Designing a nanobody against a Chryseobacterium GLPGLI family protein

The target is a GLPGLI family protein from Chryseobacterium, possibly a single domain of it. The site is made mostly of loops, with a few strand and helix residues.

Target sequence: MMKNFLPRLISFVVIFFLSNQVYSQNLMFVYDYTYKPDSLSENSEKEPMFLWINNKQSTFASYERLTTDSLYVHDKNTDFTKGKIFWKINKSLSSGEITETQYSYPVMYSFPDDIKLSWELINETKTSFGYTLYKAKTRFRGRIWEAWYCPKIPISDGPFKFKGLPGIIFEISDTRNAHSFSLIKLYKTNLDVSGLKSSLFIDKQQRISKKEYLKLKKIELDDPARGFKADVYSGKIVLKDRDPNEIIRGIEKKALEDRKKNNNPIELNQH

Starting nanobody: DVQLVESGGGLVQPGGSLRLSCAASESISSINFLAWYRQGPGEQRELVAVISNGGSTQYADSVKGRFTISRDNAKNMVYLLMSNLRPEDTAVYYCNRGGLLPWGQGTQVTVSS

A model of the two together, with the target as the first chain:
Amino acid sequence: MMKNFLPRLISFVVIFFLSNQVYSQNLMFVYDYTYKPDSLSENSEKEPMFLWINNKQSTFASYERLTTDSLYVHDKNTDFTKGKIFWKINKSLSSGEITETQYSYPVMYSFPDDIKLSWELINETKTSFGYTLYKAKTRFRGRIWEAWYCPKIPISDGPFKFKGLPGIIFEISDTRNAHSFSLIKLYKTNLDVSGLKSSLFIDKQQRISKKEYLKLKKIELDDPARGFKADVYSGKIVLKDRDPNEIIRGIEKKALEDRKKNNNPIELNQH
Amino acid sequence: DVQLVESGGGLVQPGGSLRLSCAASESISSINFLAWYRQGPGEQRELVAVISNGGSTQYADSVKGRFTISRDNAKNMVYLLMSNLRPEDTAVYYCNRGGLLPWGQGTQVTVSS
């Protein structure tokens, strides 16, 4: 029996939305995120993501990491943290502000991202899970995105940085099929996600500007072993039986291979 | 905040027509979309029609071909022209931006003989 019945069980709890109360509910939306890390390959990756909405705020991050981190904090005997996606997106639905959090070992960096989306509404509908969905398109950071949103759930939000439609986004994908988000689960919750750590190995977070984050990312691309070297030099990591240069060469080799196979990000042409 | 005030509702016979108006307190030229919603007795509020800043439109299946949404940025107005009205169109009609603006009182439309 497969252990995926919980995250793959399509369960749409009938939620009675009173439109004056919709943003005060504590709601969890779970999306299947399918993406192609390498634009030259048909190989795809999958990871369940969550959109948590409470008090006109939303958090979008890995659902695998949410469940694993929660089990670890609750039951100190869990195995290793699952999930490959370490970034998260926070939105203020009232102000429109977006904060992006990215992992760069060993630090989580948070920075604002001021975006404006311009949607083209397309007079096309379909039915999914008993809901009527409406189509819209936007051009965003080098890709054309097609969204299907649900007005019966009148929350102007969606996966990643997508927002600003008159209902929750059920499905969104780019026209090159590089990235796709599809809603698989919706439920009410009492969980407060806003303070959860994203990984057992991340021990601090720093707020910086987007410009400064991009600068730091460039430095890491130029020297992927920089953090490890600093930890060895400071004594945070002590190696008795291993040559640190062997570990450094391994980090450099993996970083080079990862770059060759990870060339197809959600947002193109970011400096 | 932009305030939206609905008007133009009334009592009409089946097959009749009404034009609803939504007056905005500020310029609507930069608002990415505005929409008409309706709420019938004992029902949830539902989307009726949407118009984007660029003028693209979208309609609920139940009103396609009968209702027309339009906007006049110079007058800060959004309109809903309702034709061939049916008893099931009876509702309080509201304009809003997906619940991101305060809901007004709405305007009552009643379709009965």

All structures and binding outcomes here are computed predictions, not laboratory measurements. Numbering runs sequentially along each chain rather than following an antibody scheme.

At the start, the binder's CDR1 loop lies against target G164 to P166, CDR2 gathers around target L121, and CDR3 reaches target Y23 and S156. Each variant is made from the template, meaning the best design so far.

What's the binding outcome of Y59L, which replaces a CDR2 tyrosine that only grazes target N123 and Y134?

Prediction: An improvement, and this variant becomes the template. Leucine grazes the same residues, while binder L47 gains contact with target P166. The local contacts do not explain the gain.

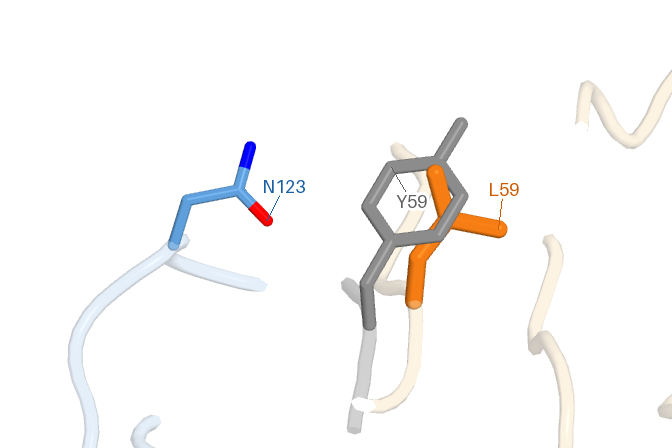
Y59L near target N123, with the old side chain in gray, the new one in orange and the target in blue. Only one of the repeated predictions is pictured each time, with dashes for its possible hydrogen bonds; the discussion ignores those that don't recur across predictions.

In CDR3, the backbone of G98 hydrogen-bonds to target Y23. Hypothetically, would G98Q make binding worse or better?

Prediction: Worse, so the template stays. Glutamine bonds to the backbone of target G164 instead. Although binder F33 and D61 gain contacts, binder R45 loses target S19 and binder L47 loses target P166. Making room for a side chain may unsettle the surrounding interface.

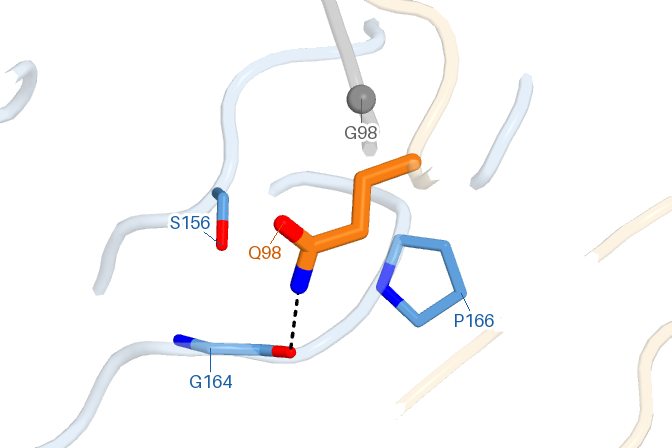
G98Q with target S156, G164 and P166.

In CDR1, F33 rests against target G164, L165 and P166. Would ordering F33I give me a better binder than I have now?

Prediction: Yes, a far better one, which becomes the template. Isoleucine contacts target W119, L121 and P166. Binder N32 now meets target S118 and hydrogen-bonds to the backbone of W119, while target Y23 trades its contacts with binder G98 and L100 for one with L101. The smaller, branched side chain probably lets CDR1 settle against this hydrophobic patch.

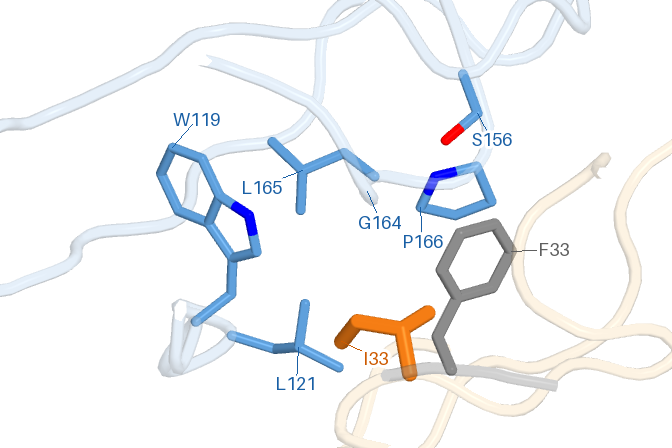
F33I with target W119, L121 and G164 to P166.

Binder N32 holds target S118 and W119, I33 sits on that patch, S52 touches target L121, and T57 brushes target L121 and N123. What comes of combining N32T, I33N, S52L and T57Y?

Prediction: A large reduction in binding, and the template is unchanged. The variant cannot be placed reliably on the target. Putting polar asparagine on a hydrophobic patch may contribute, but no single replacement can be blamed.

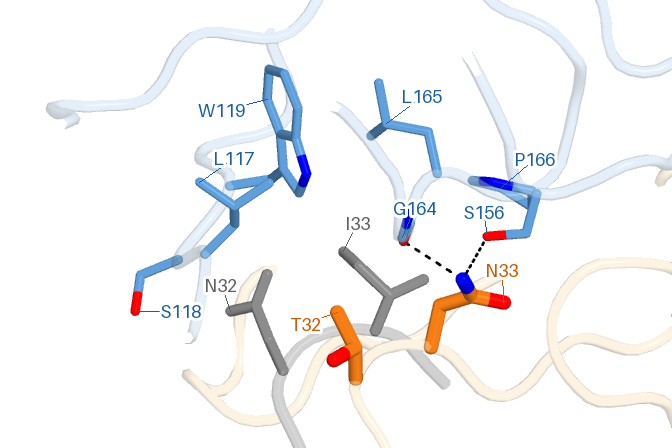
I33N and N32T with target S118, W119 and P166.

Would G99L, at a CDR3 glycine whose backbone hydrogen-bonds to target Y23, make binding worse or better?

Prediction: Neither, so the template keeps glycine. Leucine preserves the bond and adds contacts with target P154, I155, S156 and P166. That largely nonpolar surface should suit it, yet the added contact brings no clear benefit.

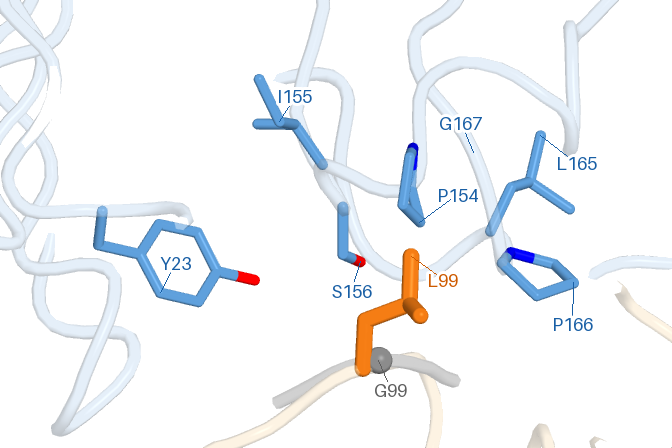
G99L with target Y23, P154, I155, S156 and P166.

Binder S56 hydrogen-bonds to the backbone of target L121. Binder Q58 lies against target L121, Y134 and Y149, bonding to Y149 and the backbones of I122 and K135. In CDR3, G98 skims target S156 and L165 to G167, and G99 bonds to target Y23. Would ordering S56N, Q58H, G98N and G99F together give me a better binder?

Prediction: No, a worse one, and none is kept. Histidine preserves glutamine's contacts, N98 touches the target only lightly, and F99 leans on target Y23 and P166. However, N56 lacks serine's hydrogen bond, and binder L101 loses target Y23. Either loss could matter, as could filling position 98.

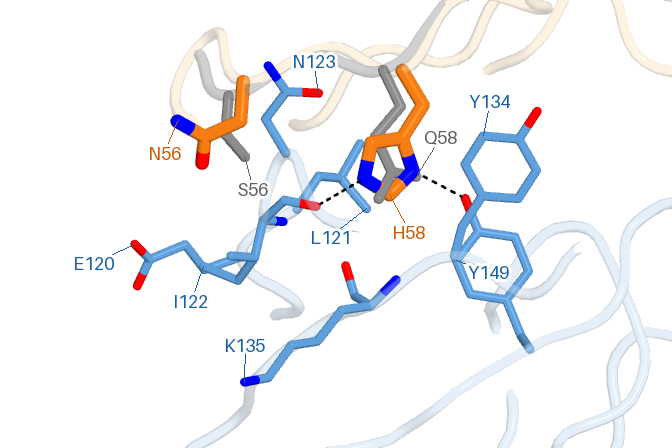
Q58H and S56N with target L121, I122, Y134, K135 and Y149.

What's the binding outcome of N32I, given that the asparagine touches target S118 and W119 and hydrogen-bonds to the latter's backbone?

Prediction: A large reduction, so N32 stays. Isoleucine contacts target L117 instead, and binder Q44 picks up target L18. A hydrocarbon side chain cannot supply the hydrogen bond, which likely accounts for part of the loss.

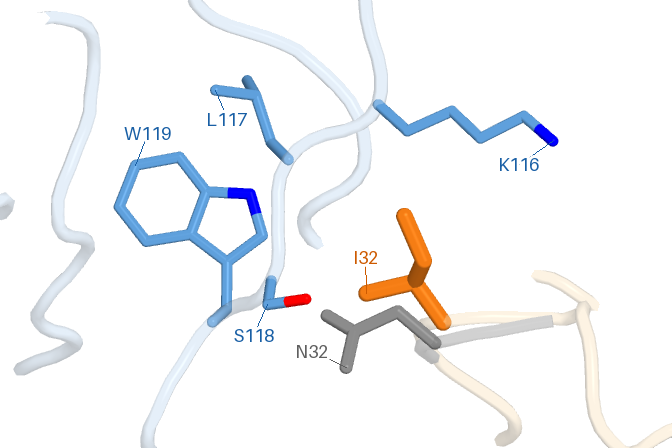
N32I with target K116 to W119.

In CDR2, V50 sits against target L121 and P166. Hypothetically, would V50D make binding worse or better?

Prediction: Far worse, and valine is retained. The nanobody adopts a different pose, with aspartate forming a salt bridge to target R242. Burying a charge against leucine and proline is probably too costly for the original arrangement to hold.

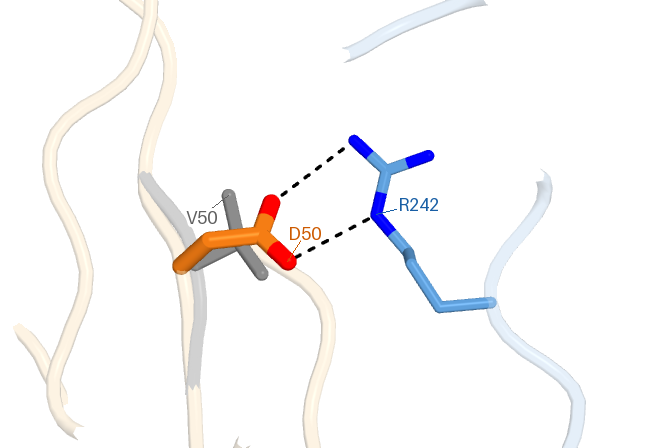
V50D near target R242, with the old binder laid onto the new pose.

Binder Q58 touches target L121, Y134 and Y149 and hydrogen-bonds to I122, K135 and Y149. Would ordering Q58F give me a better binder?

Prediction: No, a far worse one, which is set aside. Phenylalanine keeps only target Y134, the pose shifts, and binder S52 loses target L121. The ring cannot reproduce the hydrogen bonds, which both glutamine and histidine make and which seem to hold CDR2 in place.

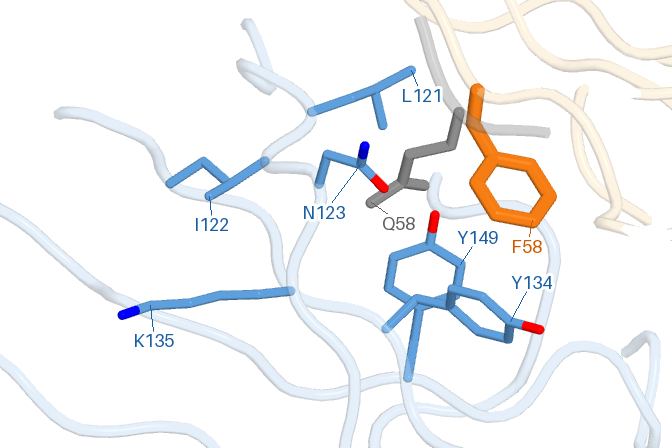
Q58F with target L121, I122, Y134, K135 and Y149.

What does N32T alone do to binding, replacing the asparagine on target S118 and W119 with another small polar residue?

Prediction: It reduces binding, so the template stands. Threonine merely brushes target K116 and L117, while binder L101 gains target N20. Polarity appears insufficient, perhaps because threonine lacks the reach to bond with the backbone of target W119.

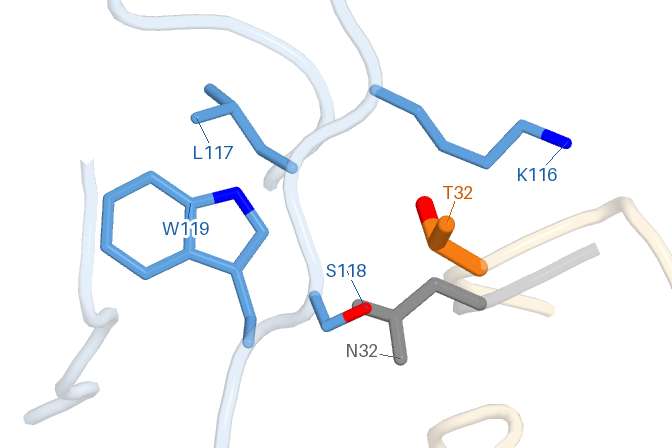
N32T with target K116 to W119.

In CDR3, L100 touches target S156. Would L100F make the nanobody worse at binding or better?

Prediction: Neither better nor worse, and leucine stays. Phenylalanine keeps target S156 and adds L93 and S94, but binder L101 loses target Y23. The gains and the loss may cancel.

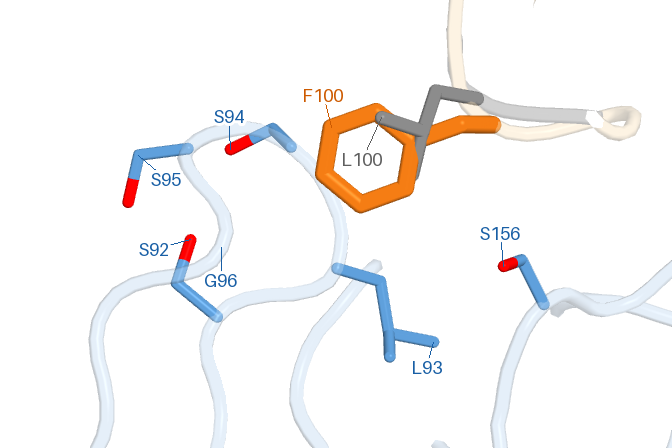
L100F with target L93, S94 and S156.

Binder I33 contacts target W119, L121 and P166, and I51 grazes target L121. Binder G98 skims target S156 and L165 to G167, while G99 bonds to target Y23. Would ordering I33W, I51F, G98Y and G99M together improve on my binder?

Prediction: No, it would be far worse, and the template remains. No dependable pose emerges. Every replacement adds bulk, so crowding is plausible, though their effects cannot be separated.

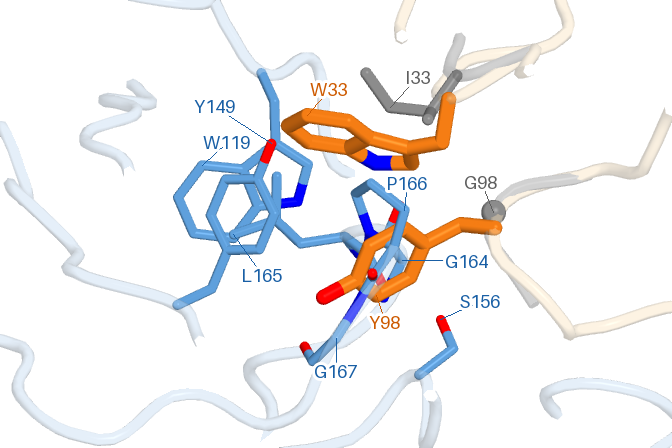
I33W and G98Y near target W119, S156 and P166, with the variant laid onto the earlier design's pose.

In CDR2, N53 and G54 have no lasting target contact and L59 grazes target Y134, while G99 in CDR3 bonds to target Y23. What's the binding outcome of N53R, G54S, L59Y and G99L together?

Prediction: An improvement, and all four enter the template, restoring tyrosine at 59. R53 remains free of steady contact, S54 brushes target E120, and Y59 grazes target Y134. L99 covers target P154, I155, S156 and P166 but lacks the bond to Y23. Binder I33 also loses target W119, and binder L101 loses target Y23. Leucine's packing may help in this setting, but G99L alone made no clear difference, so the credit belongs to the combination.

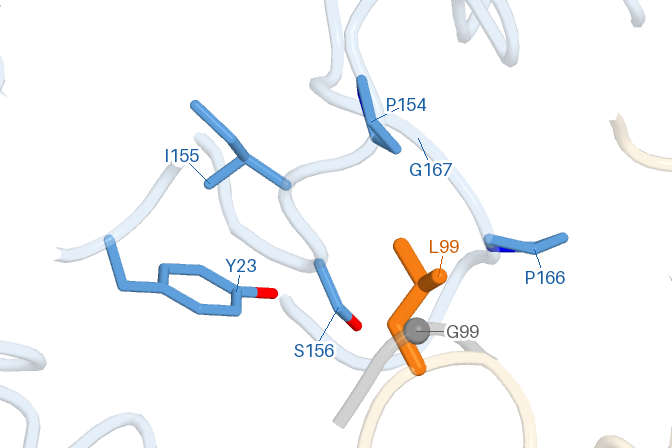
G99L with target Y23, P154 to S156 and P166.

Binder N32 holds target S118 and W119, I33 meets target L121 and P166, S54 brushes target E120, and L99 covers target P154 to S156 and P166. Would N32G, I33F, S54D and L99M together make binding worse or better?

Prediction: Far worse, so none carries forward. The pose shifts, G32 has no stable contact, and F33 returns to target G164 to P166. D54 only skims target W119 and E120, and M99 scarcely reaches target P154. A new backbone hydrogen bond from binder T57 to target N123 apparently cannot offset the disruption of CDR1 and CDR3.

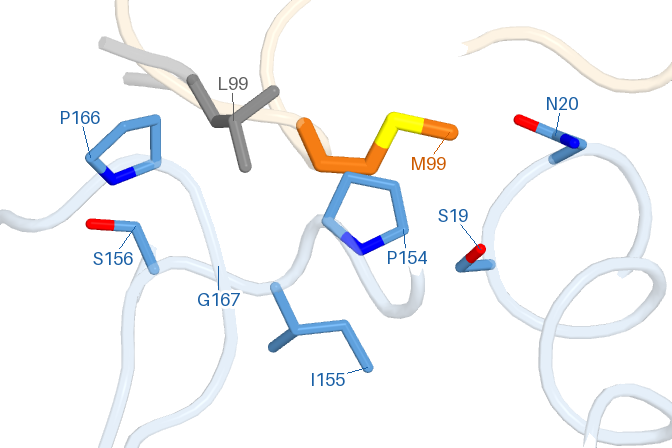
L99M with target P154, I155, S156 and P166.

Would ordering N32R, in place of the asparagine that touches target S118 and bonds to W119, give me a better binder than I have now?

Prediction: No, a worse binder, and asparagine stays. Arginine lies against target K116 instead. Like isoleucine and threonine, it misses the backbone of target W119, suggesting that this position needs the proper length as well as a hydrogen-bonding group.

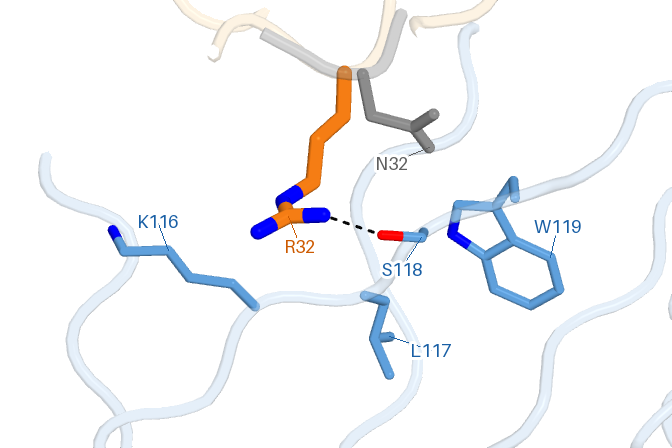
N32R with target K116 to W119.

The best design overall carries F33I, N53R, G54S and G99L. It has a confidently modelled interface and is predicted to bind far better than the starting nanobody.

Final sequence: DVQLVESGGGLVQPGGSLRLSCAASESISSINILAWYRQGPGEQRELVAVISRSGSTQYADSVKGRFTISRDNAKNMVYLLMSNLRPEDTAVYYCNRGLLLPWGQGTQVTVSS

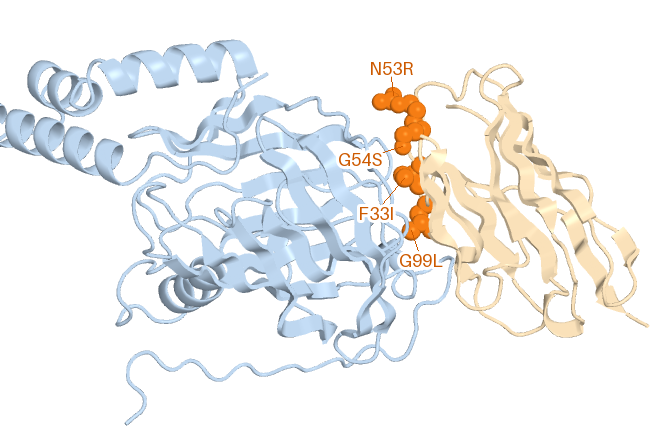
The final complex, with the target in pale blue, the binder in pale orange and side chains that differ from the start as orange spheres.

What does this target want from a binder? The predictions favor compact hydrophobic side chains at binder positions 33 and 50, against target L121 and P166. Around them they favor polar residues that reach the target's backbone: N32 to target W119, Q58 to target I122 and K135, and possibly S56 to target L121. Leucine at binder 99 fits the surface from target P154 to S156, though its predicted benefit appears only alongside other replacements, and position 100 accepts leucine or phenylalanine.

The predictions argue against an aromatic ring at 33, aspartate at 50, phenylalanine at 58, and the replacements tried for N32 and G98. Extra contacts alone are not enough to expect tighter binding.